Tuning an antibody Fv against a bacterial Dabb family protein

The starting design was an antibody Fv that sat across a mostly helical face of its target, a bacterial Dabb family protein. All structures and effects described here came from computation, not experiment.

Target sequence: MITHIVFFKLVESSPEIVQAVQEMLLSMQGKIPQLLHLEVGVDLVKSDRSYDLALVTRFASLGDLQTYQLHPYHAETVVPFVKKIAKSSVTVDYENK

Starting Fv: VH: QVQLVQSGAEVKKPGASVKVSCKAFGYTFTDYFLHWVRQAPGQGLEWVGWIMPFSGTTNYAQKFQGRVTMTRDTSISTAYMELSRLRSDDTAVYYCAREDFLDEDRPLEDYWGQGTMVTVSS VL: DIQMTQSPSSVSASVGDRVTIACRASQSEYIILNWYQQRPGKAPQLLIYAASNLKSGVPSRFSGSGSGTDFTLTINSLQPEDFATYYCQQDYVLRWTFGGGTKLEIK

Folding the sequences together gives this model.
């Protein structure tokens, strides 16, 4: 089991934009067969080190993670949307034992 | 083929409300944001706001905050813009336009409705 | 709010002329600068996106340039069909702001 986590920092973090990002990411539910777990959280603490949203996803293998990344909905809808509104993102990928 | 088809012209009195529709064809309605833009006769283009049809989330230009409401019905692939407490300076053509996100792998496409004339007169 | 300045507001020119239209964005980061053409009675049509990329089907006599806050649309060798109104548009995190427009009229 592979866990893929992404933190997003938005250009603007107004409630409407944060909600739109969360909803776009959640829209992947049921559209991408390799996506075994999908969680999208909105930061509550808002400290100097905080990002605005967290995406937590799980896959059966690194191969399935790659298939997810190349999936048409992810690559052609979700990623271009996020690129327009996020100023940065950071990622951690790890194996659950 | 992608197409946005808007409702017909409206004539309204000051103080009334108007609701313009924009029906989408040829693509998955819930995958793209829709913008509304207006243009008063002989004037420039003015952004009103956007709606995310998947969820109904909206964002409005400050000028219209409190008077505009954007909604949609995903079962008929239709977006709506309602403007309340109409004034004579709300007389304009109102357009819907699909957001086409910039993508390195394909050219940007540009899709606008044909426009809806709203006339506010006493 | 975000502001756009566009100049000139109108220009009178002849077929074959070279015309430039200037646009200044209110900020330099996280914006996408686009150019639209609008014929009378028609919806606007995208000409140039992200400052310098021609939309498919737009003639090569159209070009866009600029960076930061200052942008230019250039039309080389004007044709009869180019007499229209032109708008720059700033896209900032899905918020659109249009310039005041430039009406290009035949001399």
């Amino acid at each position: 089991m592979i866990t893929h986590i992404v933190f997003f920092k938005l250009v603007e973090s107004s409630p409407e934009i944060v909600q739109a990002v969360q909803e776009m990411l959640l829209s992947m539910q049921g559209k991408i067969p390799q996506l075994l777990h999908l969680e999208v959280g909105v930061d509550l603490v808002k400290s100097d080190r905080s990002y605005d949203l967290a995406l937590v996803t799980r896959f059966a293998s690194l191969g399935d993670l790659q298939t997810y990344q190349l999936h048409p909905y992810h690559a052609e809808t979700v990623v271009p949307f996020v690129k327009k509104i996020a100023k940065s993102s950071v990622t951690v990928d790890y194996e659950n034992k | 083929q992608v197409q946005l088809v808007q409702s017909g012209a409206e004539v309204k009195k000051p103080g009334a409300s108007v609701k313009v529709s924009c029906k989408a064809f040829g693509y998955t309605f819930t995958d793209y944001f829709l913008h509304w833009v207006r243009q008063a006769p002989g004037q420039g283009l003015e952004w009103v706001g956007w709606i995310m049809p998947f969820s109904g989330t909206t964002n409005y230009a400050q000028k219209f905050q409190g008077r505009v409401t954007m909604t949609r019905d995903t079962s008929i692939s239709t977006a709506y813009m309602e403007l309340s407490r109409l004034r004579s300076d709300d007389t304009a053509v109102y357009y819907c336009a699909r957001e086409d996100f910039l993508d390195e792998d394909r050219p940007l496409e540009d899709y606008w409705g044909q426009g809806t004339m709203v006339t506010v007169s006493s | 709010d975000i502001q756009m300045t566009q100049s000139p507001s109108s220009v009178s020119a002849s077929v074959g002329d070279r015309v430039t239209i200037a646009c200044r964005a209110s900020q330099s980061e996280y914006i996408i600068l686009n150019w639209y053409q609008q014929r009378p009675g028609k919806a606007p049509q995208l000409l140039i996106y992200a400052a310098s990329n021609l939309k498919s089907g737009v003639p090569s006599r159209f070009s866009g340039s600029g960076s930061g806050t200052d942008f230019t649309l250039t039309i080389n060798s004007l044709q009869p069909e180019d007499f229209a109104t032109y708008y720059c548009q700033q896209d900032y995190v899905l918020r659109w702001t249009f310039g005041g427009g430039t009406k290009l009229e035949i001399k």

Residues are numbered sequentially along each chain, not by an antibody scheme, and binder residues carry a VH or VL prefix.

VH F33, M52 and F101 covered a nonpolar patch made of target A20, M24, P80 and F81. Nearby, VH S55 and T57 hydrogen-bonded to target E23, and VH F54 rested on target S27. VL Y30, Y92 and V93 gathered around target V11. Target K84 formed salt bridges with VH E99 and VL D91, while VH D31 paired with target K31 and VL R95 with target E12. Each variant was built on and compared with the best design so far, the incumbent.

Model output for VH F101A + VL D91Y showed impaired binding. VH F101 had covered target P80, F81 and K84, whereas alanine reached only P80. VL Y91 lay against target K84 but could not supply the aspartate's salt bridge. Either loss could have been responsible, and a new backbone hydrogen bond from VH D100 to that lysine did not make up the difference.

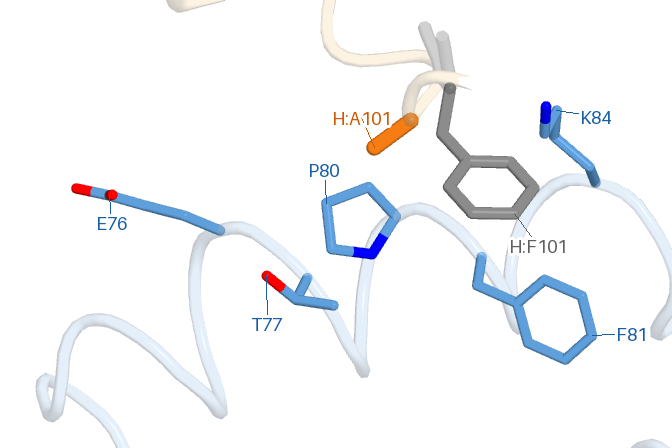
VH F101A beside target P80, F81 and K84, with the old side chain gray, the new one orange and target residues blue. The close-ups each come from a single predicted structure, whose polar contacts are dashed; the text follows the consensus of the predictions, so the two can differ.

Following VH F54M + VH E104D, predicted binding was greatly reduced. VH F54 had touched target S27, and VH E104 had no regular partner. The variant could not be placed reliably on the target, so there were no new contacts to interpret.

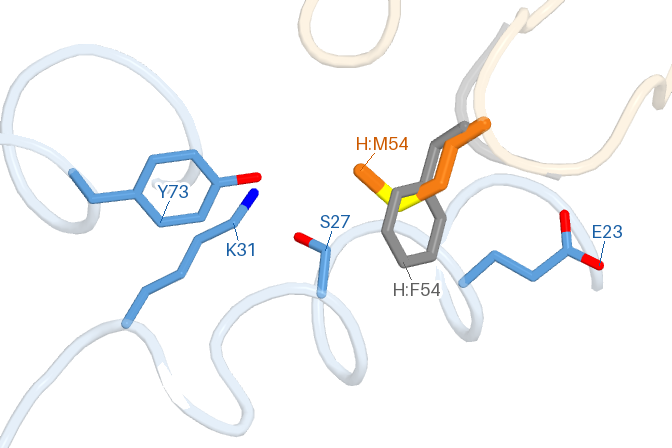
VH F54M with target E23, S27, K31 and Y73.

Modeling suggested that VH F101W + VL Y92H, versus the incumbent, loosened binding severely. The original rings had sat on target P80, F81 and K84 and on target V11, respectively, and no dependable arrangement emerged without them. Tryptophan may have been too bulky for its site, or histidine too polar for the valine.

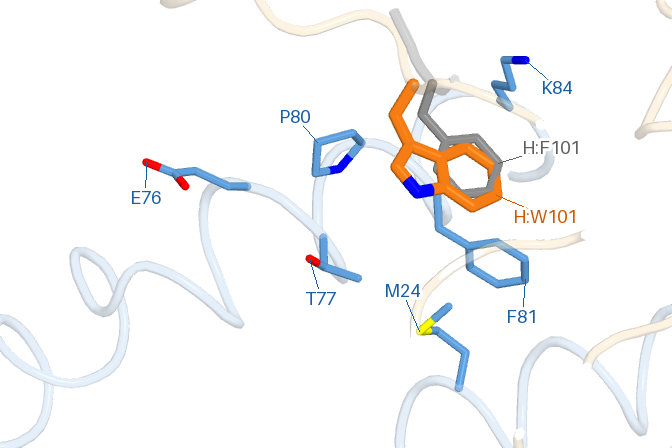
VH F101W with target M24, P80, F81 and K84.

Predicted affinity after VH T57V + VL R95H was much lower. Valine lacks the hydroxyl with which VH T57 had bonded to target Q19 and E23. Histidine, shorter and mostly neutral, is unlikely to reproduce the salt bridge from VL R95 to target E12. The binding geometry was uncertain, and neither mutation could be singled out.

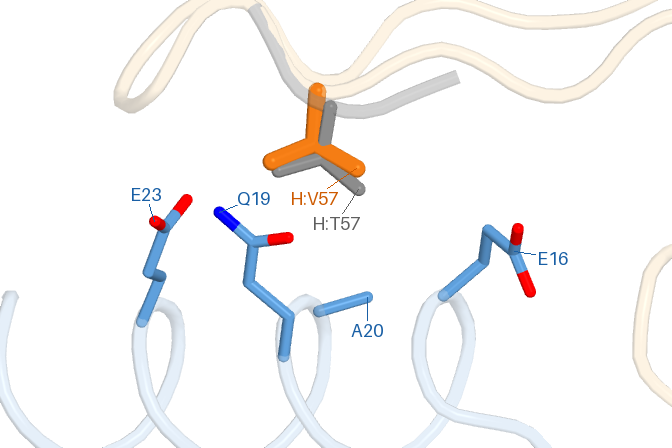
VH T57V with target E16, Q19, A20 and E23.

For VH D31P + VL L94K, the model reported heavily impaired binding. Proline removed the acid that had paired with target K31, and lysine put a positive charge where leucine had lain against target K84. Lost attraction and added repulsion were both plausible, though no trustworthy complex was available to check.

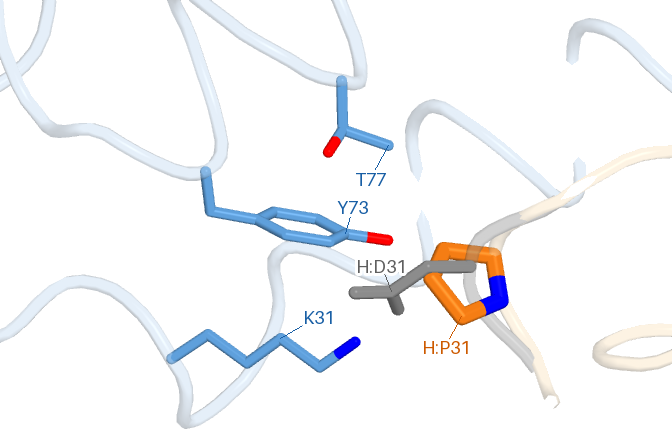
VH D31P, laid onto the earlier design's pose, with target K31, Y73 and T77.

Following VH F54I, predicted binding was enhanced. Isoleucine rested on target S27 just as phenylalanine had, so the contacts did not explain the gain. A compact, branched side chain may simply have fitted that spot better than a ring. This variant became the incumbent.

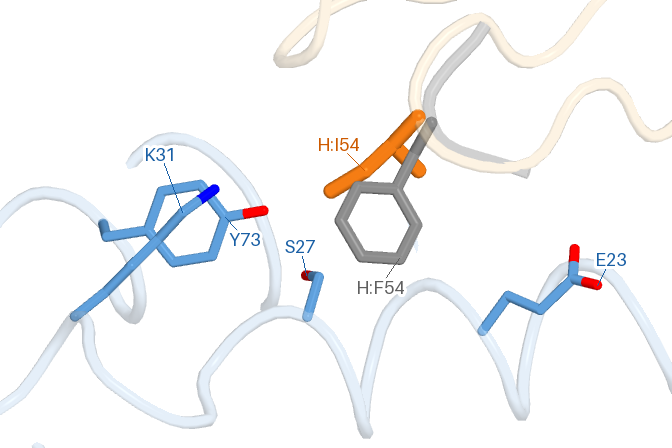
VH F54I with target E23, S27, K31 and Y73.

The modeled complex suggested that VH T58K + VL D91N loosened binding substantially. VH position 58 only grazed target E16 with either residue. VL N91, similar to aspartate in shape but neutral, lost the salt bridge to target K84 and hardly reached it. That missing charge seemed the likelier cause, and a bridge regained between VL R95 and target E12 did not compensate.

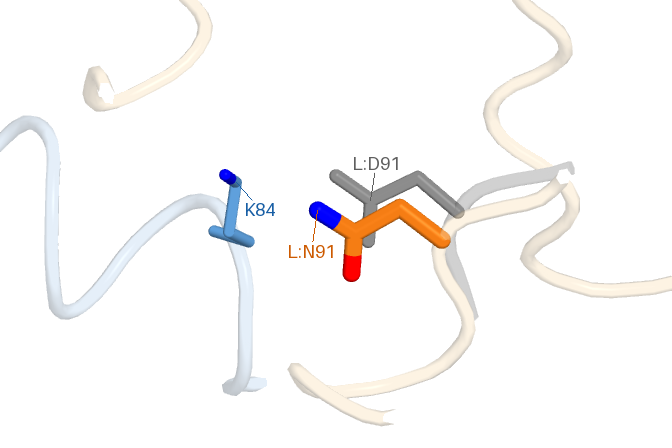
VL D91N with target K84.

Computed affinity after VH M52F was reduced. Phenylalanine met the same target residues as methionine, A20, E23 and M24, but neighboring VH I54 came off target S27. The rigid ring probably settled against this helix less easily than the flexible methionine.

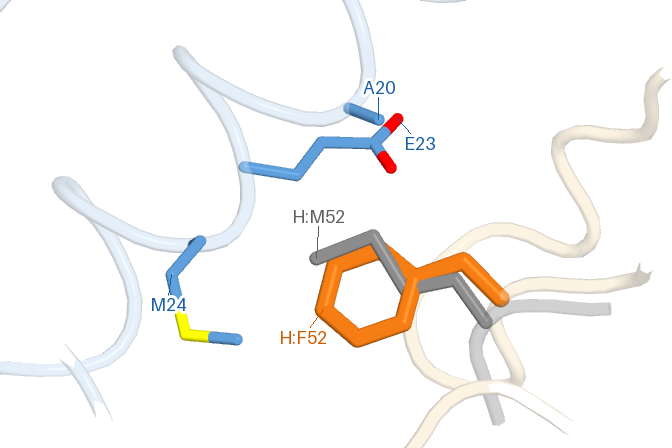
VH M52F with target A20, E23 and M24.

Model output for VH M52Q + VL Y92F indicated sharply impaired binding. Glutamine brought a polar amide to the site on target A20 and M24, while phenylalanine removed only the hydroxyl from the ring on target V11. The glutamine looked more disruptive chemically, but without a credible docked structure that remained a guess.

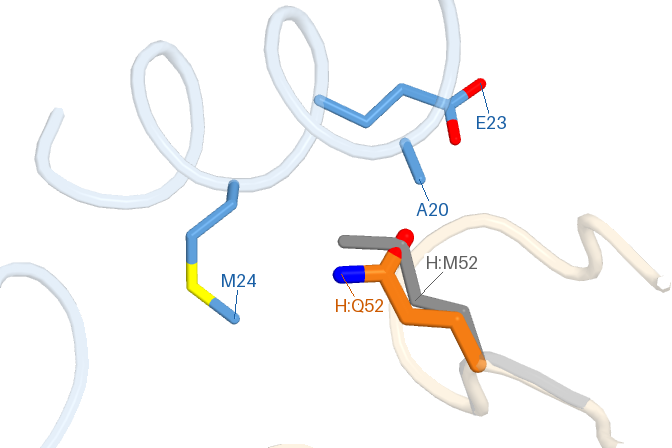
VH M52Q, laid onto the earlier design's pose, with target A20, E23 and M24.

Following VH T57V + VL L94M, modeled binding was enhanced. VH V57 gave up the hydrogen bonds to target Q19 and E23 and instead nestled against E16, Q19 and A20. VL M94 kept leucine's contact with target K84 and also reached F81. The added packing apparently outweighed the losses, which included the VH S55 hydrogen bond to target E23 and the VH I54 contact with target S27. Both mutations were carried forward. Since valine was tolerated here, its earlier setback may have owed more to VL R95H.

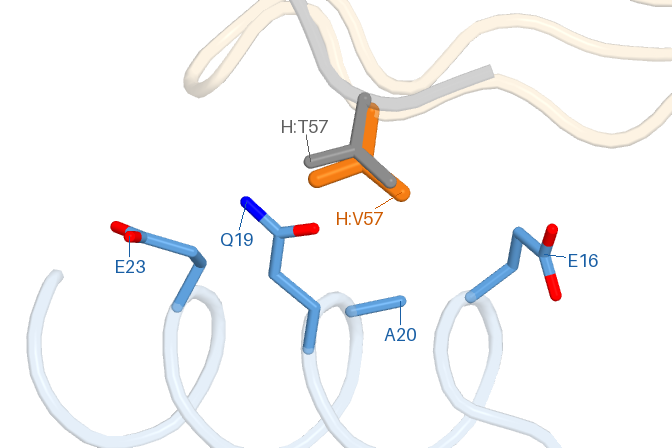
VH T57V with target E16, Q19, A20 and E23.

Modeling suggested that VH D31T + VH R106E greatly loosened binding relative to the incumbent. Beforehand, VH D31 had only brushed target Y73 and T77, and VH R106 had skimmed target E76. The variant found no convincing placement. Glutamate might have been repelled by target E76, but such faint contacts explained little.

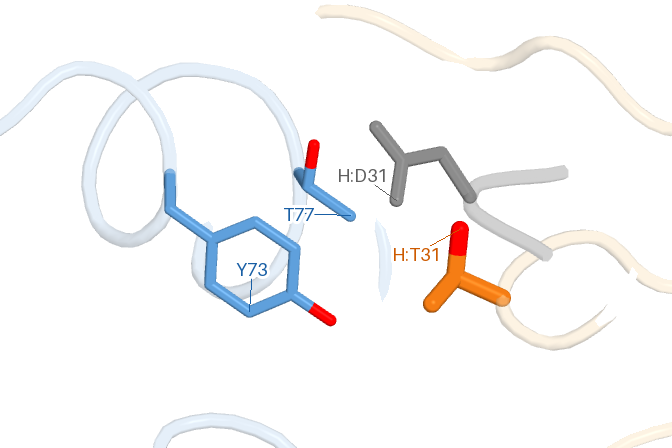
VH D31T with target Y73 and T77.

Expected affinity after VL Y92I + VL R95K was reduced. Isoleucine lost the tyrosine's hold on target V11, while lysine, like the incumbent's arginine, stayed at the fringe of target E12. The lost aromatic packing was the more evident explanation.

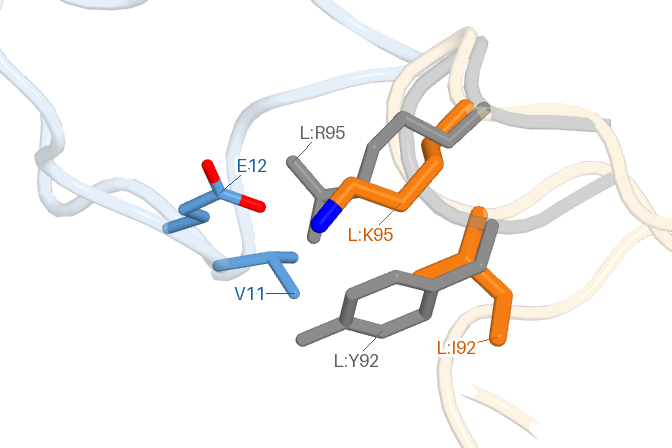
VL Y92I + VL R95K with target V11 and E12.

For VL M94V + VL R95K, the model returned strongly impaired binding. The shorter valine touched target K84 and I85 but no longer F81, and VH F33 slipped off target A20. VL K95 did form a salt bridge with target E12, and VH I54 returned to target S27, which suggested that these outer contacts could not replace packing at the center.

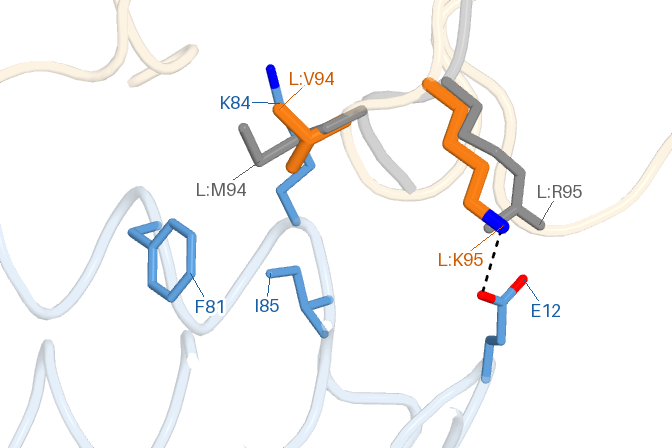
VL M94V + VL R95K with target E12, F81, K84 and I85.

Following VH F33L + VH N59S, predicted binding was essentially unaltered. Phenylalanine had covered target A20 and F81, whereas leucine scarcely reached F81. Serine made a hydrogen bond to target E16, which asparagine had only grazed. VH M52 also picked up target F81, and VL M94 picked up target I85. Gains and losses may have canceled, and the incumbent stayed.

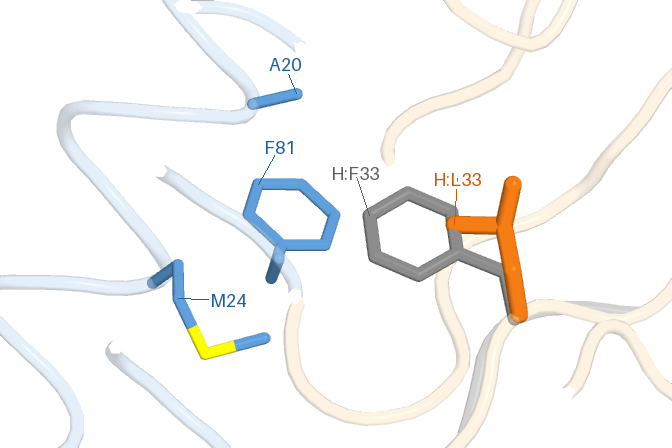
VH F33L with target A20, M24 and F81.

The modeled complex suggested that VH L108A + VL Y30H tightened binding. Histidine kept the tyrosine's contact with target V11 but dropped K87, and VH position 108 had no stable target contact before or after. Elsewhere in CDR-H3, VH D103 and D105 formed salt bridges with target K83 and VH R106 settled on target P80, while in CDR-H2, VH V57 left target A20. The benefit was therefore probably indirect, with either mutation letting CDR-H3 sit differently. Both were kept.

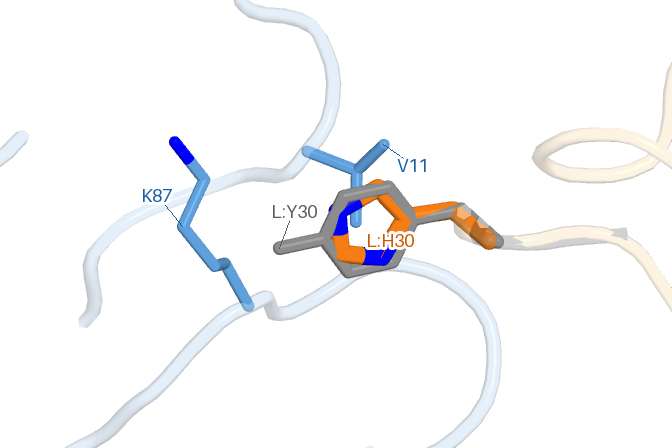
VL Y30H with target V11 and K87.

Predicted affinity after VH D105E + VL I32W was about the same. Glutamate preserved the bridge to target K83, and tryptophan lay across target K83 and K84, where isoleucine had made only glancing contact with K84. VH E104 gained a bridge to target K83, VL H30 bonded to that residue's backbone, and the VH L102 backbone bonded to target K84. However, VH E99 lost its bridge to target K84, perhaps offsetting those additions. Neither mutation was retained.

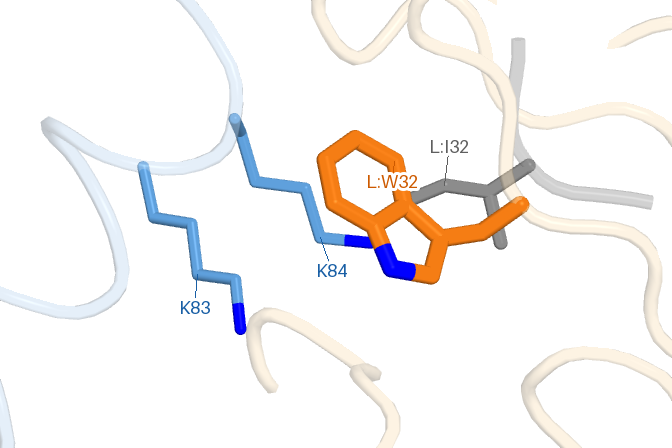
VL I32W with target K83 and K84.

Model output for VL V93I showed effectively unaltered binding. Isoleucine kept valine's contacts with target V11 and I85 and exchanged I17 for E12, while VL Y92 gained packing and a hydrogen bond with target E12. The site seemed to accept the extra carbon without profiting from it, so valine remained.

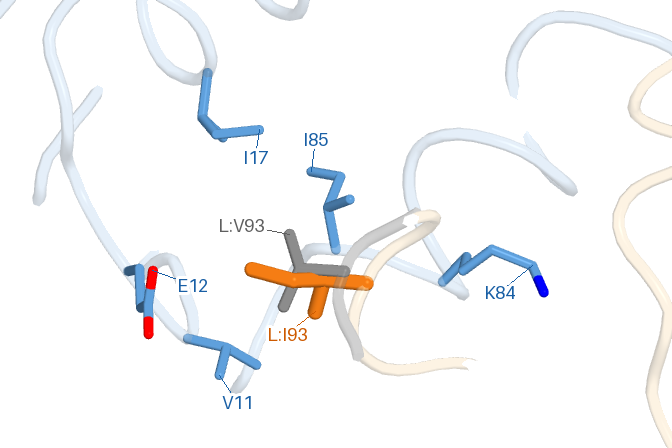
VL V93I with target V11, E12, I17 and I85.

The best design overall carried VH F54I + VH T57V + VH L108A + VL Y30H + VL L94M. It was predicted to bind far better than the starting Fv, and its interface was modeled with confidence.

Final Fv: VH: QVQLVQSGAEVKKPGASVKVSCKAFGYTFTDYFLHWVRQAPGQGLEWVGWIMPISGVTNYAQKFQGRVTMTRDTSISTAYMELSRLRSDDTAVYYCAREDFLDEDRPAEDYWGQGTMVTVSS VL: DIQMTQSPSSVSASVGDRVTIACRASQSEHIILNWYQQRPGKAPQLLIYAASNLKSGVPSRFSGSGSGTDFTLTINSLQPEDFATYYCQQDYVMRWTFGGGTKLEIK

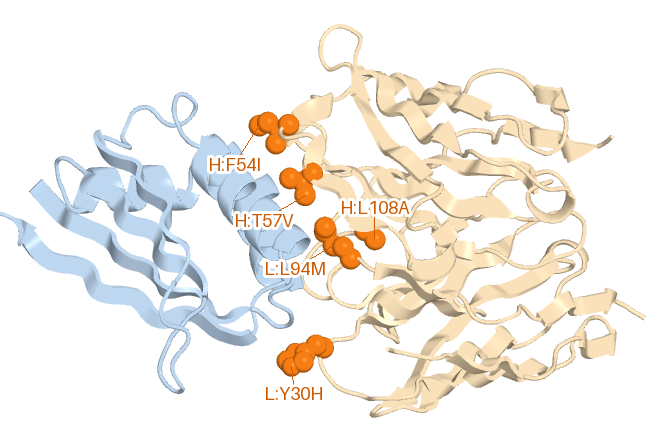
The whole final complex, with the target pale blue, the binder pale orange and side chains that differ from the start as orange spheres.

Taken together, the predictions favored well-fitted nonpolar side chains over target A20, M24, P80 and F81: flexible methionines at VH 52 and VL 94, and phenylalanines at VH 101 and VH 33, although leucine passed at VH 33 alongside VH N59S. Along the helix from target E16 to S27, they favored compact branched residues, isoleucine at VH 54 and valine at VH 57. Around target V11, the preferred set was histidine at VL 30, tyrosine at VL 92 and valine or isoleucine at VL 93. The target's lysines were best met by acids, with VH E99 and VL D91 on K84, VH D103 and D105 on K83, and VH D31 on K31. A small residue at VH 108 may have helped position CDR-H3.

The predictions argued against a ring at VH 52 and, less directly, against neutralizing VL D91, shortening side chains that reach target F81 from VH 101 or VL 94, or putting polar or positive groups on the nonpolar patch. Every variant that replaced VH D31, VL Y92 or VL R95 also lost ground. Most of these preferences came from paired mutations, with only VH F54I, VH M52F and VL V93I tested alone. Overall, the models favored keeping the central packing and the acids around target K84 intact while adding contacts at the edges.